Scientist: A strand edge offering backbone hydrogen bonds, next to a largely nonpolar helix face: a binder here has two kinds of chemistry to satisfy. The target is a roadblock/LC7 domain-containing protein from Enterobacterales.

Target sequence: MKKNLLQQQIETLSENISTKNTVIICSNDGDLIVQTDHGIEVDLNRVAVQAATVFGVSSRMGSSLNLGVSSELTIAGKFGRIFIFRLNDNFFLGVVSPRECNIAMLNIVALRAVKAIQDEDLL

Starting 69-residue minibinder: DDDDDRENILSAGFLGIIVEIKYRNNNGDVVVHLDFDDDDVTFEVDDDDDDDEEIVSEYARLFLLVLFQ

Predicted starting complex, target first:
Amino acid sequence: MKKNLLQQQIETLSENISTKNTVIICSNDGDLIVQTDHGIEVDLNRVAVQAATVFGVSSRMGSSLNLGVSSELTIAGKFGRIFIFRLNDNFFLGVVSPRECNIAMLNIVALRAVKAIQDEDLL
Amino acid sequence: DDDDDRENILSAGFLGIIVEIKYRNNNGDVVVHLDFDDDDVTFEVDDDDDDDEEIVSEYARLFLLVLFQ
């Protein structure tokens, strides 16, 4: 694990999202690995646990229904959106954003970060 | 007293939550879309297996518990 390089990747991702946002990398066990300087008033350790739980539920559902690997999960609520992108068997990338974000652009720049992290074997 | 929902807009049923999950398999991507509105959940599964609908319903309840706790 190369935390300094992971930090650079999530900082770049956050900078390419025009709206207020927070980017995190978490383990599937709910450990917060790296985070950007967040503009939201939330406990990111709690967010990491909650994201890992919901992503784990999606993975178990996919296995039960034989749908394949859970690669992306998005939660859209009144307060904003949480985007979860699988990095490997043990880690995921999370993006917390306002509801009014550019979803298509966020997906593009987030998937670029996912590919970079995977290709460079940073986890 | 603590659950006087007249002041809690989340429990009034006007706040929808949408969960969308993308699965990758050998035959391509599968997307599951869960719309939680006022205790109502809508979803679609791509087969005739009644067990699949029951399985999705059980997991939808888990998503609900996680998201609203």

Colleague: The binder's first strand pairs with the target's, from Val69 to Ala76, while its second helix lies against the target's helix. Every structure and outcome here is a model's prediction, untested by experiment. Each variant is built on the incumbent, the best design so far, and compared with it.

Scientist: Take L10F with I17L. Binder loop residue Leu10 grazes target Phe79, and strand residue Ile17 brushes target Ile75, Ala76 and Gly77. True or false: this variant would outperform the starting design.

Colleague: True, it is predicted to, and it becomes the incumbent. Phe10 rests against target Val47, Gln50, Ala51, Ile75 and Ile82, while Leu17 stays peripheral. The ring plausibly covers more nonpolar surface, though neither mutation is isolated.

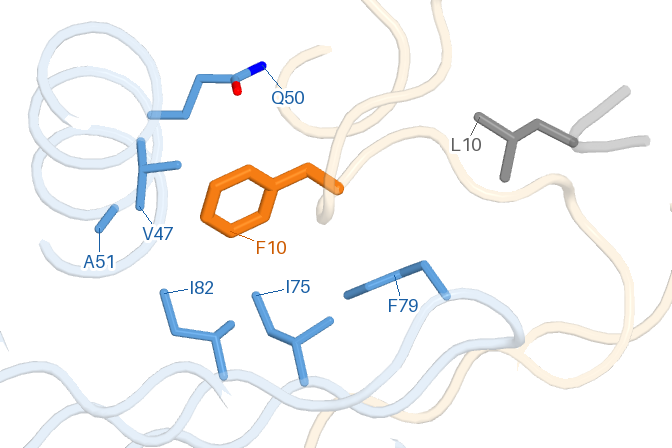
L10F near target Val47, Gln50 and Ile82, with the old binder overlaid on the new pose: old side chain gray, new orange, target residues blue. Throughout, dashed lines are the polar contacts of just the one model drawn; the description keeps to bonds found in a majority of the models.

Scientist: Next, R24L with Y59W. Binder Arg24 pairs backbones with target Val69. Tyr59, on the binder's helix, contacts target Val57, Arg60, Met61 and Ser64, hydrogen-bonding to Ser64 and the Arg60 backbone. Is this change neutral for binding?

Colleague: No, it's predicted to be detrimental, so the incumbent stays. Leu24 keeps the pairing and adds contact with target Ser71. Trp59 retains its neighbours but neither hydrogen bond, so the missing hydroxyl may matter.

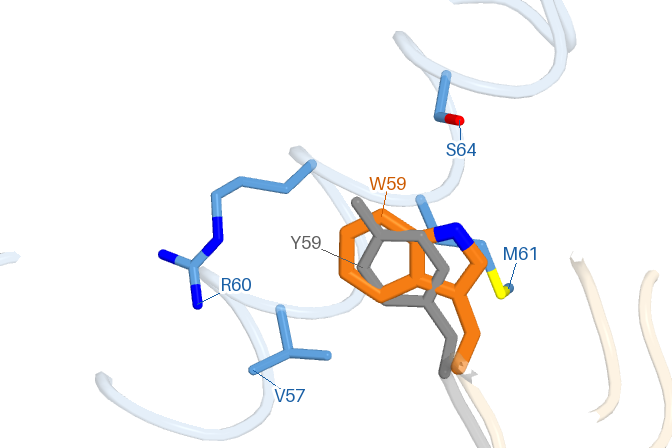
Y59W beside target Val57, Arg60, Met61 and Ser64.

Scientist: And Y59H alone, replacing that same hydrogen-bonding ring? What's the effect?

Colleague: Negative, and strongly so in the prediction, so Tyr59 stays. His59 touches only target Met61 and Leu65. The shorter ring apparently cannot reproduce tyrosine's packing or reach its hydrogen-bond partners.

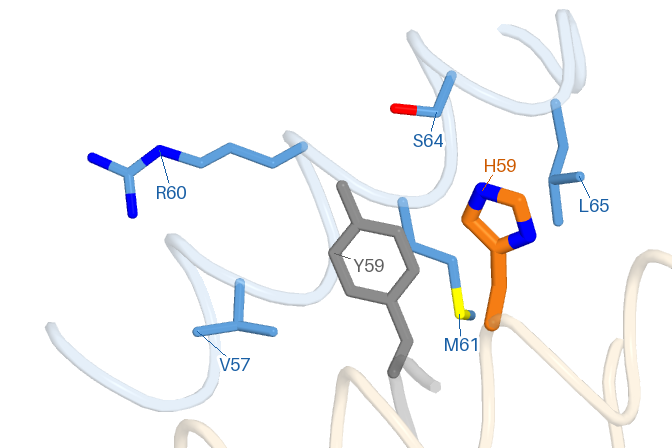
Y59H with target Arg60, Met61, Ser64 and Leu65.

Scientist: Now E20D with Y23F, in the binder's first strand. Glu20 pairs backbones with target Thr74. Tyr23 lies among target Met61, Gly62 and Leu67 through Ser70, and hydrogen-bonds to the Ser58 backbone. True or false: these strengthen binding.

Colleague: False; modelled binding gets weaker, and the pair is dropped. Asp20 keeps the pairing, while Phe23 loses only the Ser58 interactions. That loss could contribute, as could aspartate's poor fit to strand geometry.

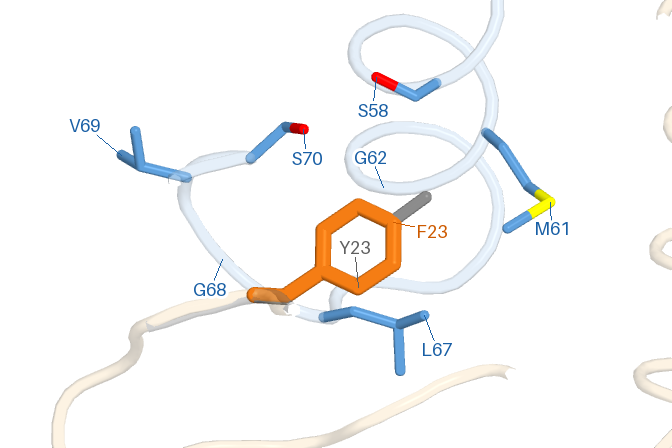
Y23F among target Ser58, Met61, Gly62 and Leu67.

Scientist: Binder Val19, in that strand, leans on target Ile75. Would V19T count as affinity-maturing?

Colleague: No, predicted affinity erodes sharply, and Val19 stays. No reliable binding arrangement emerges. Threonine has valine's shape with a hydroxyl replacing a methyl, so the likely cost is burying a polar group against hydrocarbon.

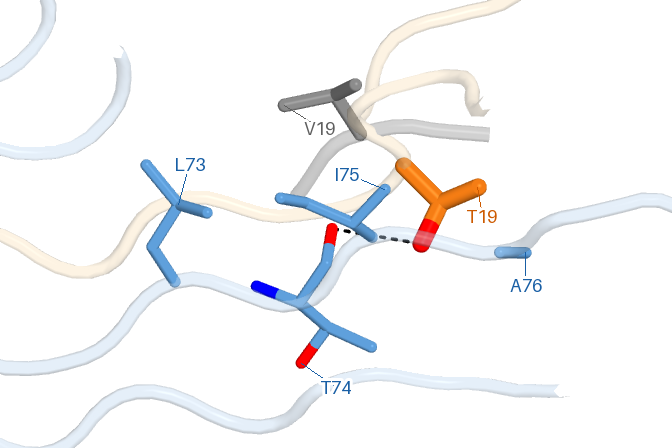
V19T near target Leu73 and Ile75.

Scientist: Consider Y23F with D51V. Binder Tyr23 has that bond to target Ser58; loop residue Asp51 has no lasting target contact. True or false: this variant would outperform the incumbent.

Colleague: True, by prediction, and both mutations carry forward. Phe23 sits against target Met61, Gly62, Leu67 and Ser70, and Val51 reaches target Leu65. Since Y23F appears in both a losing and a winning pair, its partners probably make the difference, here through added nonpolar contact.

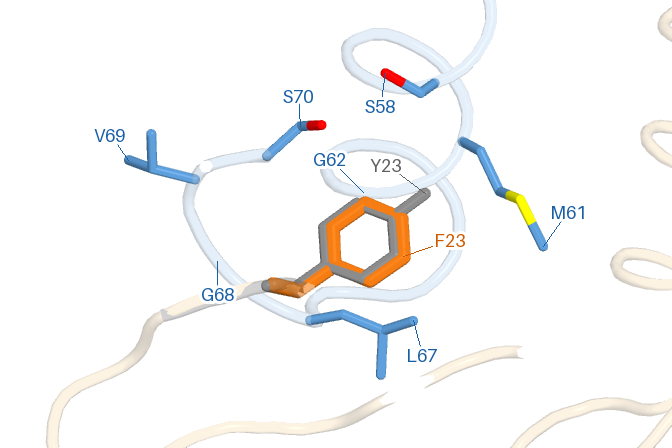
Y23F beside target Met61, Gly62, Leu67 and Ser70.

Scientist: What about L17D with L62F? Binder Leu17 now touches target Ile75, and Leu62, in the helix, touches target Val57. Is that neutral?

Colleague: No, it's computed to be very detrimental, and is discarded. Phe62 still meets Val57, and Asp17 forms a salt bridge with target Lys78. But the binder shifts, losing backbone bonds to target Thr74 and Ala76. The new charge pair seemingly cannot repay the disrupted strand pairing.

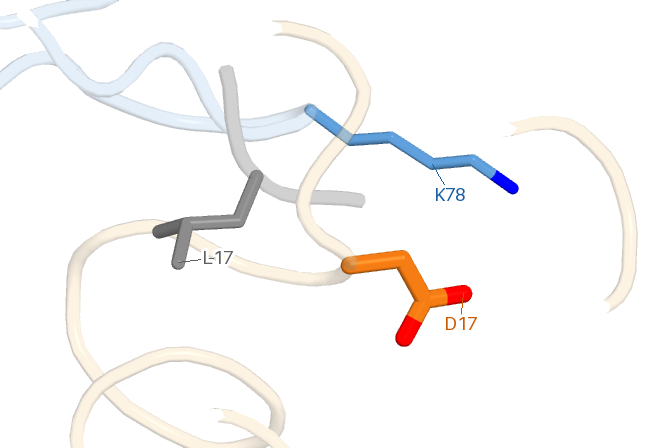
L17D and target Lys78, with the old binder overlaid on the new pose.

Scientist: Then V32M with Y59I. Binder Val32, in the second strand, touches target Met61; Tyr59 spans target Val57 to Ser64. The effect?

Colleague: Negative, the model says, so neither is kept. Met32 and Ile59 each touch only Met61. Losing tyrosine's reach and hydrogen bonds is again a plausible cause, though Met32 may share responsibility.

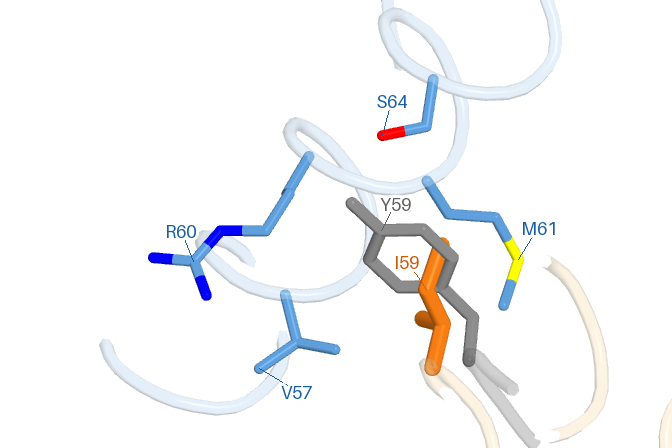
Y59I beside target Val57, Arg60, Met61 and Ser64.

Scientist: Now I21N with F23I. Binder Ile21 sits against target Ser58 and Leu73, and Phe23 against target Met61, Gly62, Leu67 and Ser70. True or false: these strengthen binding.

Colleague: False; predicted binding is much weaker, and the incumbent stands. The model cannot place this binder with confidence. An amide beside leucine and the removal of a broad ring could each undermine the strand's packing.

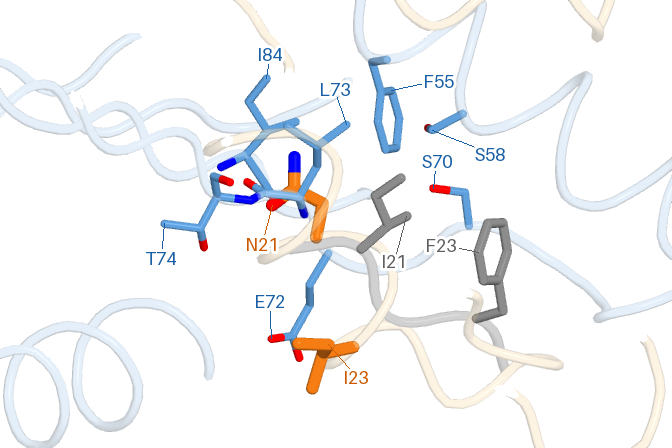
F23I and I21N near target Ser58, Ser70 and Leu73, with the variant overlaid on the earlier pose.

Scientist: Binder Arg24 meets target Val69 through its backbone. Would R24E be affinity-maturing?

Colleague: No, predicted affinity stays about flat, and Arg24 remains. Glu24 preserves the pairing and adds a hydrogen bond to target Ser71. Tolerating a charge reversal suggests the backbone does the work here.

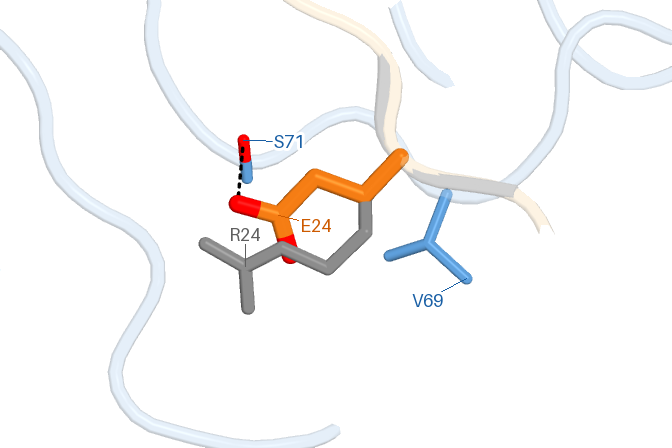
R24E with target Val69 and Ser71.

Scientist: Take I18W with V30T. Binder Ile18 pairs backbones with target Ala76, and Val30, in the second strand, touches target Leu67. True or false: this variant would outperform the incumbent.

Colleague: False, the two are predicted to roughly tie, so the incumbent holds. Trp18 keeps the pairing and lies against target Thr74, Ala76 and Ile103; Thr30 still touches Leu67. The added contact may matter little, or the mutations may offset each other.

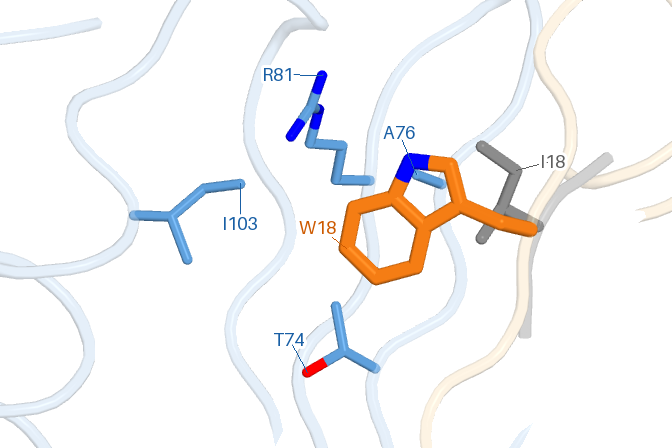
I18W near target Thr74, Ala76 and Ile103.

Scientist: Next, N25I with L62Q. Binder loop residue Asn25 touches target Leu67 and hydrogen-bonds to its backbone, while Leu62 contacts target Val57. Is this neutral?

Colleague: No, it's heavily detrimental in the prediction, and neither carries forward. The docking becomes uncertain. Isoleucine's side chain cannot hydrogen-bond, and glutamine brings polarity to a nonpolar contact; either mismatch could be responsible.

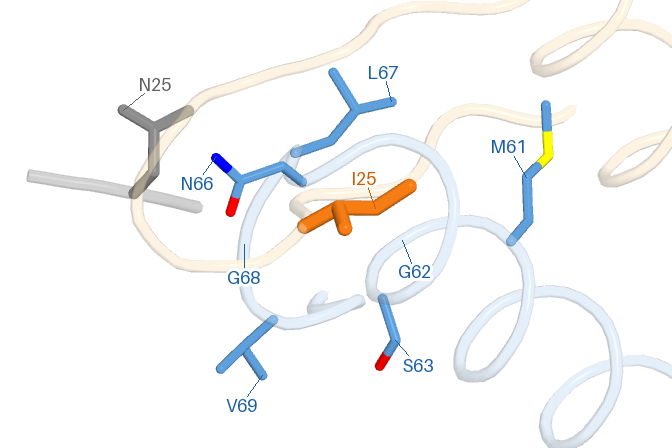
N25I near target Asn66, Leu67 and Gly68, with the variant overlaid on the earlier pose.

Scientist: And I21M with F23R? Binder Ile21 contacts target Ser58 and Leu73, and Phe23 lies by target Met61 and Leu67. The effect?

Colleague: Negative, by a wide predicted margin, so the incumbent remains. There is no dependable complex to inspect. Arginine would bring charge among nonpolar groups, and flexible methionine may brace the strand less well than isoleucine.

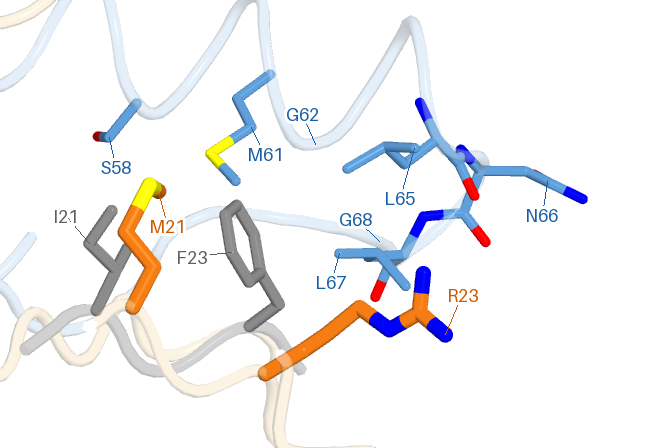
F23R and I21M near target Ser58, Met61 and Leu67, with the variant overlaid on the earlier pose.

Scientist: In the incumbent, binder Val19 touches target Leu73 and Ile75. True or false: V19I strengthens binding.

Colleague: True, predicted binding improves, giving a new incumbent. Ile19 keeps both neighbours, and binder Gly16 gains a backbone hydrogen bond to target Arg99. The extra carbon probably fills the space better, consistent with the nonpolar preference that threonine suggested.

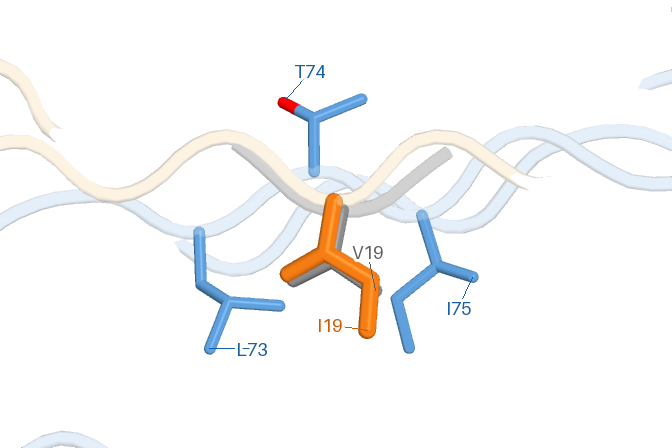
V19I beside target Leu73, Thr74 and Ile75.

Scientist: Phe63, on the binder's helix, covers target Val54, Val57, Ser58 and Met61. Would F63W be affinity-maturing?

Colleague: No, computed affinity falls steeply, so Phe63 stays. Trp63 keeps those contacts except Met61, which binder Phe23 and Val32 also lose. The larger ring may push the surrounding packing apart.

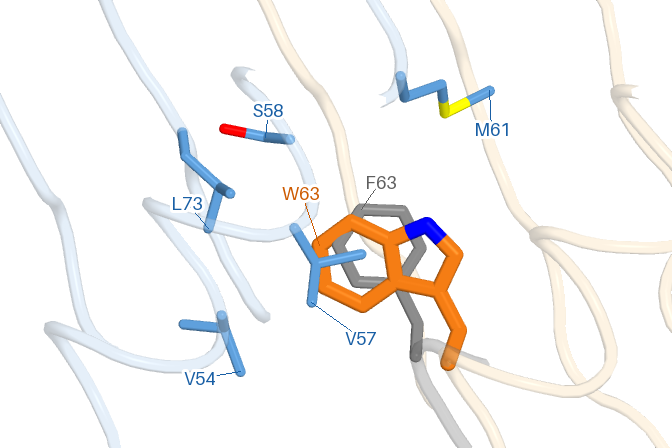
F63W among target Val54, Val57, Ser58 and Met61.

Scientist: F63I puts a smaller side chain against that same target patch. True or false: it would outperform the incumbent.

Colleague: False, it is expected to underperform, though less severely than tryptophan, and is dropped. Ile63 reaches only target Val57, and binder Tyr59 loses its bond to the target Arg60 backbone. Isoleucine seems to underfill a space that suits phenylalanine.

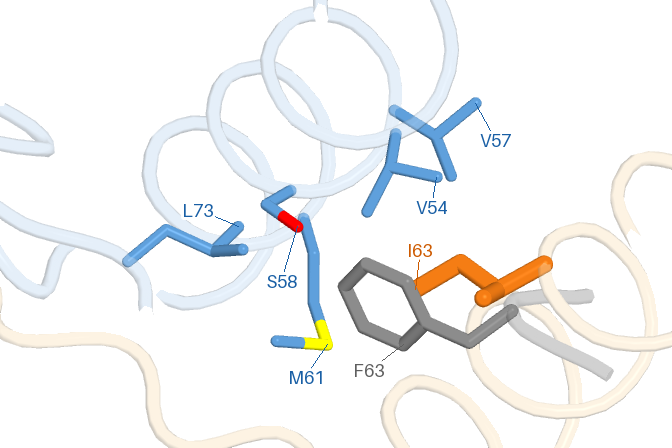
F63I among target Val54, Val57, Ser58 and Met61.

Scientist: Binder loop residue Leu15 just skims target Lys78. Is L15E neutral?

Colleague: Yes, about neutral in the model, and Leu15 is retained. Glu15 finds no persistent target partner. It probably faces solvent, and a nearby opposite charge doesn't guarantee a salt bridge.

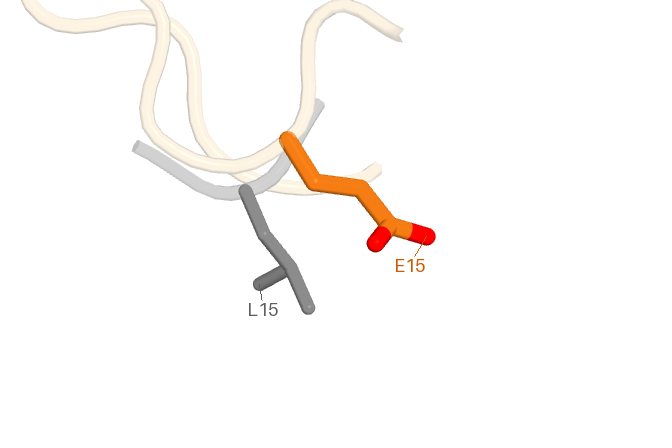
L15E, with no target residue close enough to draw.

Scientist: Consider F23S with Y59D. Binder Phe23 lies along target Met61, Gly62 and Leu67 through Ser70, while Tyr59 packs and hydrogen-bonds around target Arg60 and Ser64. The effect?

Colleague: Negative, with a large predicted loss, so both rings stay. No trustworthy placement is found. Small polar side chains presumably leave the surface around target Met61 uncovered, though their separate costs are unknown.

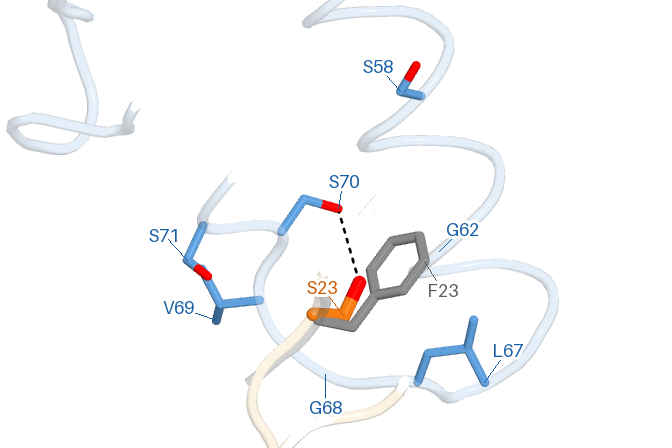
F23S near target Ser58, Gly62, Leu67 and Ser70.

Scientist: Which design comes out best overall?

Colleague: The one carrying L10F, I17L, V19I, Y23F and D51V. It is predicted to bind far better than the start, with a confidently modelled interface.

Final sequence: DDDDDRENIFSAGFLGLIIEIKFRNNNGDVVVHLDFDDDDVTFEVDDDDDVDEEIVSEYARLFLLVLFQ

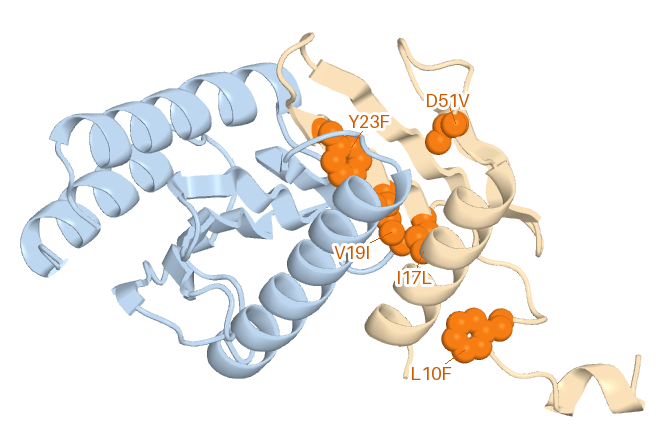
The final complex, target pale blue and binder pale orange, with side chains that differ from the start as orange spheres.

Scientist: So what does this target want from a binder?

Colleague: The predictions favor an intact strand pairing, through binder positions 18, 20, 22 and 24, with Lys22 also forming a salt bridge to target Glu72. Between these they favor nonpolar side chains: isoleucine at 19 against target Leu73 and Ile75, and probably isoleucine at 21 and an aromatic ring at 23, though those two never change alone.

On the binder's helix, they favor Tyr59, which both packs and hydrogen-bonds, and Phe63, sized for the surface around target Val57 and Met61. Asn25 and Leu62 look worth keeping, on evidence from paired mutations. Phe10 and Val51 also arrive in pairs, and Phe10's contacts come and go, so their individual value is uncertain.

Binder positions 15 and 24 appear tolerant of charge. The things to avoid, on these predictions, are polar groups at the nonpolar strand contacts, a larger or smaller residue at 63, replacing Tyr59, and gaining a salt bridge at the expense of backbone pairing.